# Fitting an antibody to the small subunit of exodeoxyribonuclease 7

The N-terminal methionine of the target, bacterial exodeoxyribonuclease 7 small subunit, nestles between the heavy and light chains of the starting antibody Fv. The site continues along the N-terminal loop onto helices rich in arginine and lysine.

Target sequence: MAQPTFETAFKQLEKIVAELESGDPPLETAIRKFEEGMRLARLCSRKLDETEKRISKLMEADDGRIEEQPLESPEAMDGSES

Starting design: VH: DVQLQESGPGLVKPSQSLSLTCSVTGYSVNHGGNDNWIRQFPGNKLEWMGYIDYDGDTRYNPSLKNRVSITRDTSKNQFFLKLNSVTAEDTARYYCTRNADDGEYWGQGTLVTVSA VL: DIVMTQSQKFMSTSVGDRVSITCKASQNDDVFLAWYQQKPGQSPKLLIYSDYNRSTGVPDRFTGSGSGTDFTLTINNMKSEDLADYFCQQDSSDSTTFGAGTKLELK

The predicted pose of the binder on its target:
Amino acid sequence: MAQPTFETAFKQLEKIVAELESGDPPLETAIRKFEEGMRLARLCSRKLDETEKRISKLMEADDGRIEEQPLESPEAMDGSES
Amino acid sequence: DVQLQESGPGLVKPSQSLSLTCSVTGYSVNHGGNDNWIRQFPGNKLEWMGYIDYDGDTRYNPSLKNRVSITRDTSKNQFFLKLNSVTAEDTARYYCTRNADDGEYWGQGTLVTVSA
Amino acid sequence: DIVMTQSQKFMSTSVGDRVSITCKASQNDDVFLAWYQQKPGQSPKLLIYSDYNRSTGVPDRFTGSGSGTDFTLTINNMKSEDLADYFCQQDSSDSTTFGAGTKLELK
């Protein structure tokens, strides 16, 4: 399958952000990197939404009542070692 | 070591249902990753049929969703393909696969022939 | 559906050559691209995922490149063991589709 894992996508996104913040790339290259970064950010968002659904299911099974609890910030997700 | 093994009838009559089993070792079907069915037609064309994820949620190829069903049995560590209303065009080698954070794994494939 | 086109069905090459296999997506809808290798009598093997990432154990002579709709698998220093069928495969939010394949042959 072609999609990266969340960890791989997030690391690639961090690298792109660092490159764009440096101001080094020429404009055309910066636009392409920004577009790639947006694609990776959308993928990361989808994977976080999937994780949020799983946590909602676990909270439902444990409590016997339905209450959706979204995940914390991306820093909480990024706290795992690589 | 991760292994996937397809099993089921190699010959199915038109208008009947095709049913296959994927038996797995080295991982649990209810832990991390997606478990897929992919088929390869005569002439080598590949088609993704769908997956079941570790939560038991399914996603199907839109061209097949009305005929395809993927299920699992977590106690036997197996997942299954059912394809309804088969025709000769469904003759293919059927693979079960897994993609997860630790890699991607394929069974050897099983040939299914649809013939009167 | 996103149609993946591999315009070359067959490619003739020699050991030591640099070979480039191309794949084109019919639209750019957050497409992620993979490359698979299949040898006779074997299951497909993942080489490249997420456009350019090598799968575990894949030699670095295999390089993925491209973006948007135009993608390339490059084999540097072609070896006889690299003679196989090569398939591109896209993942988007809505679909997973394969190219028809390119067969790599010796001259």

None of these binders has been made or tested, so all structures and binding effects are predictions. H: and L: mark the binder's heavy and light chains, each numbered sequentially, and unprefixed residues belong to the target. The starting design is the first lead.

## Trial 1

Problem: Is H:N99T + L:V31D predicted to make a better or a worse binder?

Solution: A worse one. In CDR-H3, H:T99 rests against M1 as the asparagine does, and in CDR-L1, L:D31 keeps the backbone hydrogen bond to R39. However, the binder shifts, and L:D30 stops packing against R39. Either replacement could be responsible.

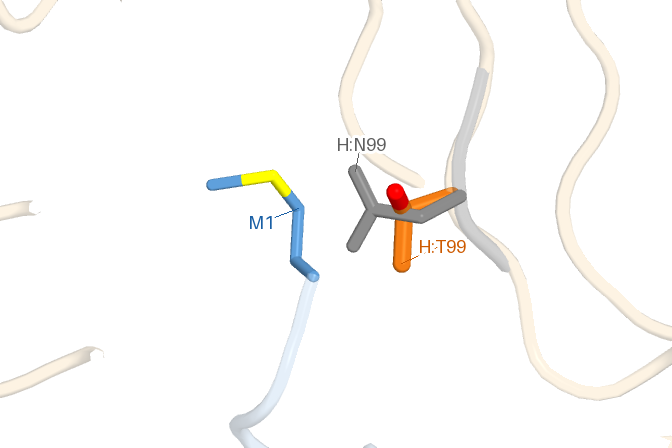
H:N99T beside M1, with the old binder overlaid on the new pose, the old side chain gray, the new one orange and the target blue. The close-ups each come from a single predicted structure, whose polar contacts are dashed; only those that persist from model to model count as bonds in the text.

## Trial 2

Problem: Consider L:Y49T. Does it raise, lower, or preserve predicted binding?

Solution: It lowers it. The framework residue L:Y49 lies against A2 and P4, whereas the variant cannot be placed reliably on the target. Threonine is probably too short to supply the ring's packing surface.

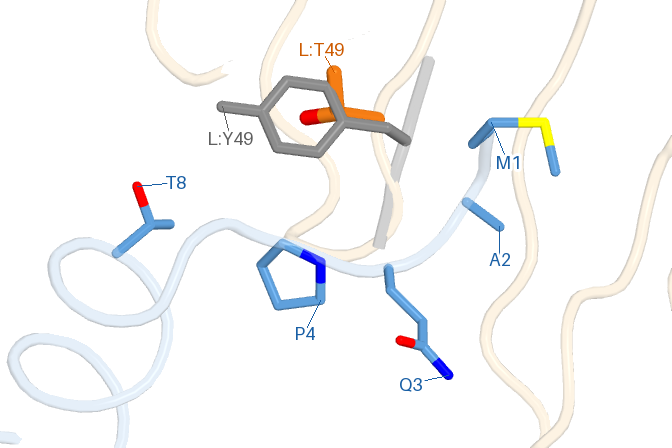
L:Y49T overlaid on the earlier design's pose, with M1, A2, Q3, P4 and T8.

## Trial 3

Problem: Assess whether H:D55V damages binding to the target.

Solution: It doesn't; predicted binding improves. In CDR-H2, H:D55 packs against R54 and forms a salt bridge with it. Valine gives up the bridge but touches R54, K57 and L58, and gains a backbone hydrogen bond to K57. Arginine and lysine have long hydrocarbon stems, which together with L58 plausibly suit a nonpolar partner. This variant becomes the current lead.

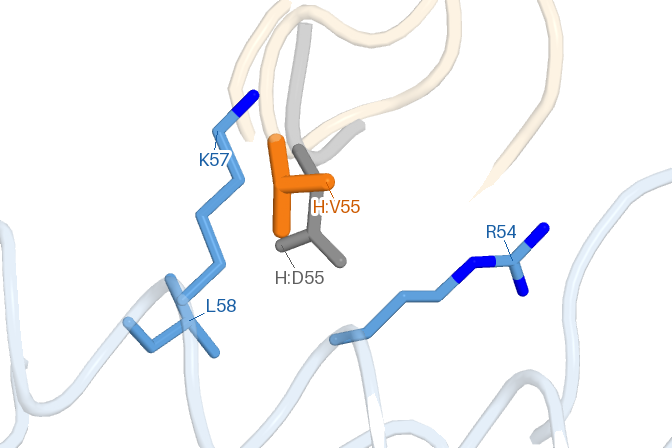
H:D55V with R54, K57 and L58, the old binder overlaid on the new pose.

## Trial 4

Problem: Does L:L33E turn the current lead into a better or a worse binder?

Solution: A worse binder, by prediction. Leucine and glutamate both only graze A2 from this CDR-L1 position, yet the pose moves. Direct contacts do not explain the loss, though a charge here might unsettle the loop.

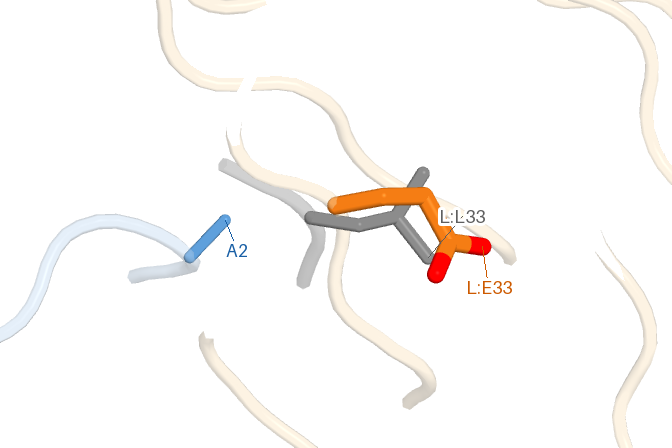
L:L33E beside A2.

## Trial 5

Problem: Consider H:D57S + L:L33R. Is binding expected to rise, fall, or hold?

Solution: It is expected to fall. H:D57 in CDR-H2 packs and pairs its charge with K57, while serine finds no lasting contact. L:R33, like leucine, only brushes A2. Elsewhere, L:D30 loses its packing against R39, and relief of a like-charge approach between L:D51 and E36 apparently does not compensate. The effects of the replacements cannot be separated.

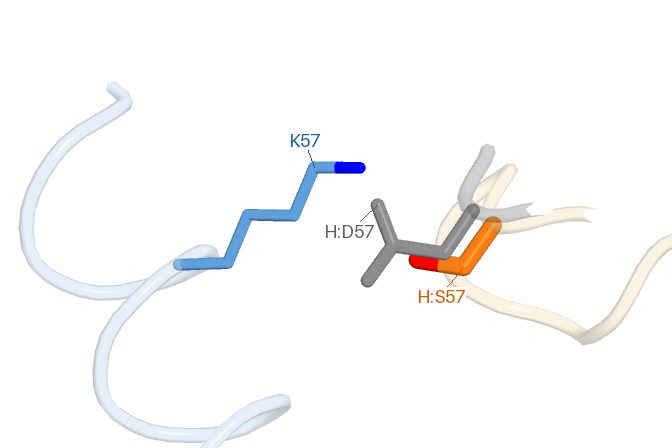
H:D57S beside K57.

## Trial 6

Problem: Assess whether H:A100S damages binding.

Solution: It doesn't; computed binding is about the same. Neither side chain at this CDR-H3 position steadily engages the target. The pose shifts and H:V55 loses its packing against K57, at no clear cost. The replacement is not carried forward.

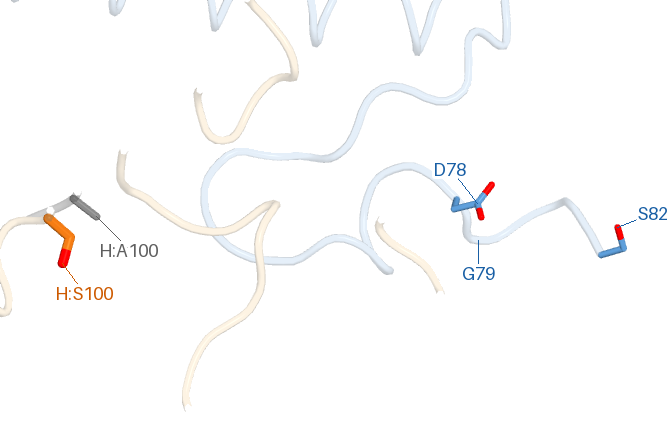
H:A100S with D78, G79 and S82.

## Trial 7

Problem: Would L:D30E give a better or a worse binder?

Solution: A worse one is predicted. L:D30 in CDR-L1 lies against R39 and forms salt bridges with R42 and R46. Glutamate packs and pairs with R42 alone, and H:V55 loses touch with L58. Since the charge is unchanged, the shorter aspartate seems to fit this arginine cluster better.

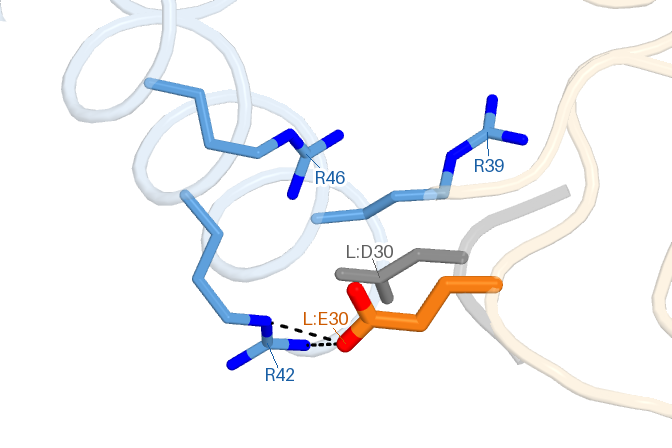
L:D30E with R39, R42 and R46.

## Trial 8

Problem: Consider L:D30L + L:S50Q. Does the pair raise, lower, or preserve binding?

Solution: It lowers modelled binding. Leucine forfeits the contacts of L:D30 with the arginines. In CDR-L2, L:Q50 keeps serine's backbone bond to A2 and packing against P4, and adds hydrogen bonds to Q12 and E36. As the binder shifts, H:D101 gains bonds to T8 and K11, but CDR-H2 loses the H:D53 salt bridge to R54 and some packing against R54 and K57. The losses appear to outweigh the gains, although L:S50Q alone remains untested.

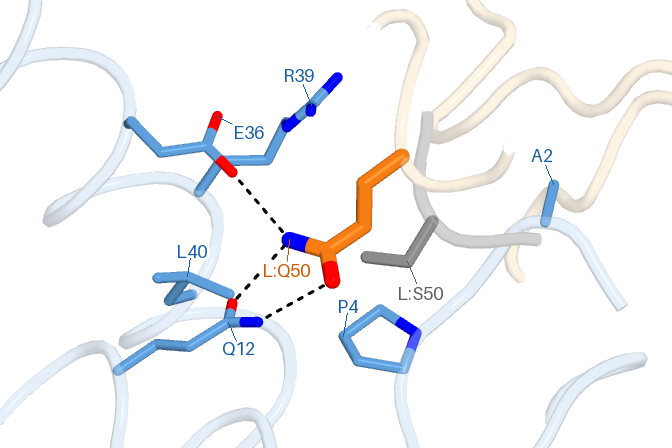
L:S50Q with nearby target residues, including A2, P4, Q12 and E36.

## Trial 9

Problem: Assess whether H:N30D harms binding to the target.

Solution: It doesn't; predicted binding is stable. This CDR-H1 position makes no persistent target contact as asparagine or aspartate, so the added charge presumably has little to act on. The current lead stays.

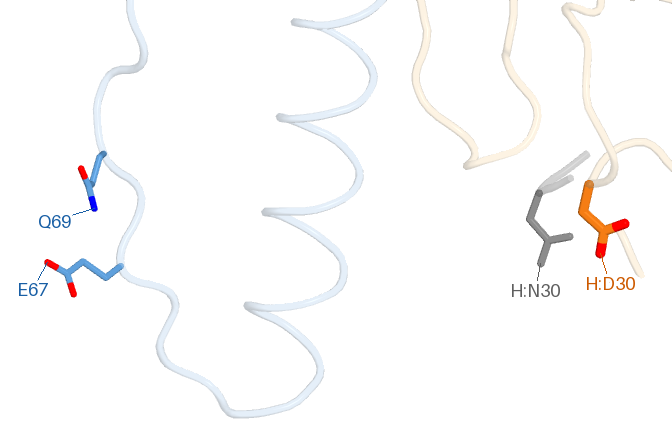
H:N30D with E67 and Q69.

## Trial 10

Problem: Can you judge whether L:F32I + L:Y49M makes a better or a worse binder?

Solution: A far worse binder is predicted. L:F32 in CDR-L1 spans loop residues A2, Q3 and P4 and helix residues R39, L40 and L43, while L:Y49 flanks A2 and P4. Without these rings, no dependable pose emerges. Isoleucine and methionine are hydrophobic too, so broad, flat shape probably matters, though each replacement's share is unknown.

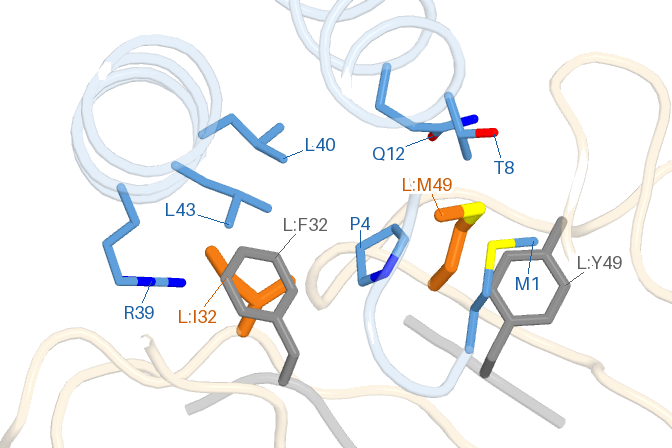
L:F32I + L:Y49M with target residues including P4, R39, L40 and L43.

## Trial 11

Problem: Consider H:Y54L + H:D101Y. Does computed binding rise, fall, or hold?

Solution: It falls. In CDR-H2, H:L54 still packs against R54, but in CDR-H3, H:Y101 only skims T5, where aspartate packs. Leucine may be a poorer partner for arginine than an aromatic ring, or tyrosine may fit badly near T5; this trial cannot distinguish the two.

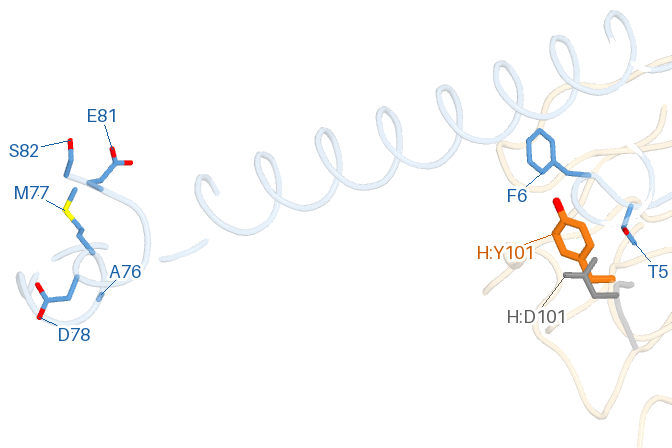
H:D101Y with target residues including T5, F6, M77 and D78.

## Trial 12

Problem: Assess whether H:D57I + H:G103E damages binding.

Solution: It doesn't; modelled binding improves. H:I57 exchanges aspartate's salt bridge and packing with K57 for packing against K53 and R54. H:E103, like the glycine, has no stable target contact, but its CDR-H3 neighbor H:D102 now packs against T5 and hydrogen-bonds to its side chain and backbone. Nonpolar packing, a reshaped loop, or both may explain the gain. Both replacements enter the current lead.

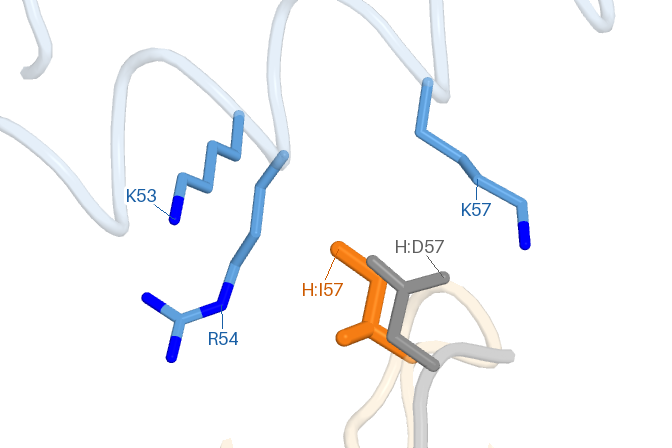
H:D57I with K53, R54 and K57.

## Trial 13

Problem: Does H:N99I + L:L33E yield a better or a worse binder?

Solution: Neither; predicted binding stays comparable. H:I99 keeps the packing against M1, and L:E33 remains marginal to A2. M1 gains packing from L:L46 and L:Y49, and a hydrogen bond from L:Q89 to its backbone. These gains might offset the cost of L:L33E seen in trial 4, but the lead has changed since then. Neither replacement is kept.

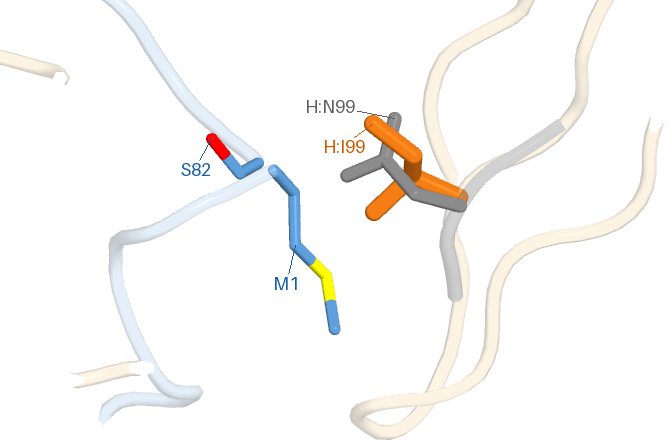
H:N99I with M1 and S82.

## Trial 14

Problem: Consider L:Y52W. Does it raise, lower, or preserve expected binding?

Solution: It roughly preserves it. Tyrosine at this CDR-L2 position scarcely reaches E36, and tryptophan only grazes Q12 and E36, so the larger ring seems to add little. H:D53 gains packing against R54 without clear benefit, and the current lead stands.

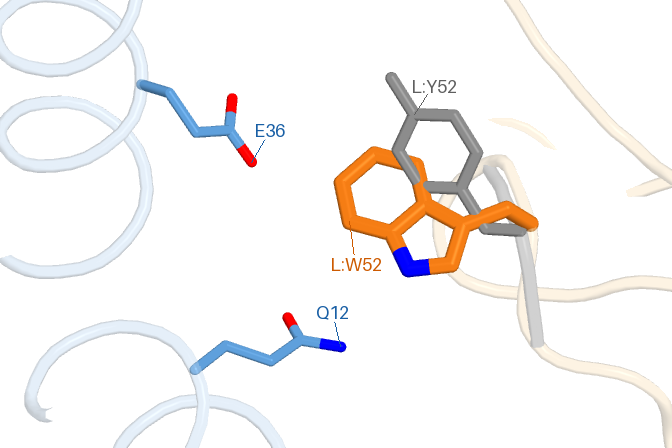
L:Y52W with Q12 and E36, the old binder overlaid on the new pose.

## Trial 15

Problem: Assess whether H:D53Q damages binding to the target.

Solution: It does; predicted binding suffers greatly. H:D53 in CDR-H2 forms a salt bridge with R54, which neutral glutamine hardly touches. H:D102 also loses its hydrogen bonds and packing with T5, suggesting that the bridge helps position the heavy chain more broadly.

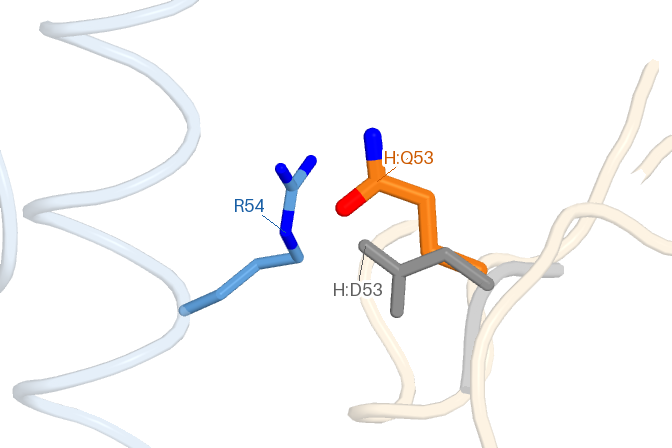
H:D53Q beside R54.

## What the target wants

The best design is the lead from trial 12, carrying H:D55V + H:D57I + H:G103E. It is predicted to bind far better than the start, with moderate confidence in its modelled interface.

Final design: VH: DVQLQESGPGLVKPSQSLSLTCSVTGYSVNHGGNDNWIRQFPGNKLEWMGYIDYVGITRYNPSLKNRVSITRDTSKNQFFLKLNSVTAEDTARYYCTRNADDEEYWGQGTLVTVSA VL: DIVMTQSQKFMSTSVGDRVSITCKASQNDDVFLAWYQQKPGQSPKLLIYSDYNRSTGVPDRFTGSGSGTDFTLTINNMKSEDLADYFCQQDSSDSTTFGAGTKLELK

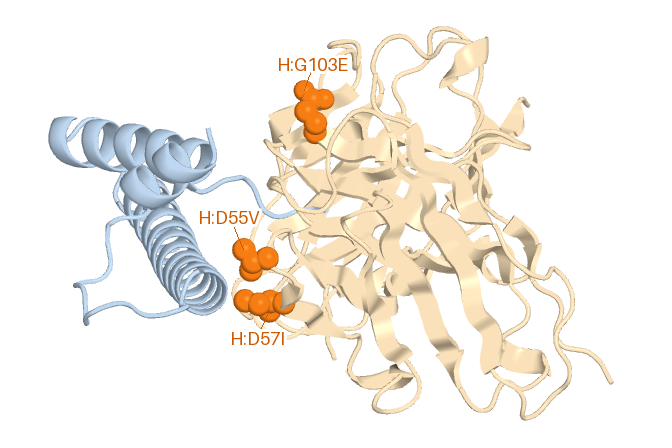
The final complex, with the target pale blue, the binder pale orange and the side chains from H:D55V + H:D57I + H:G103E as orange spheres.

The predictions favor a binder that encloses the target's N-terminus. H:W48, H:N99 and L:T96 surround M1, while H:E104, L:Y36, L:S50 and L:D91 hydrogen-bond to the loop's backbone and H:D102 engages T5 and T8. Aromatic rings appear preferred at L:Y49 and, on less direct evidence, L:F32.

Along the helices, they favor short acidic side chains at L:D30, facing R42 and R46, and at H:D53, facing R54. Yet a basic surface does not call for acid everywhere: branched nonpolar residues suit H:V55 and, at least alongside H:E103, H:I57.

The predictions argue against removing those rings, lengthening or neutralizing those aspartates, or placing a charge at L:L33, which accompanies no improvement. Conservative replacements at the fringe of the interface make little computed difference.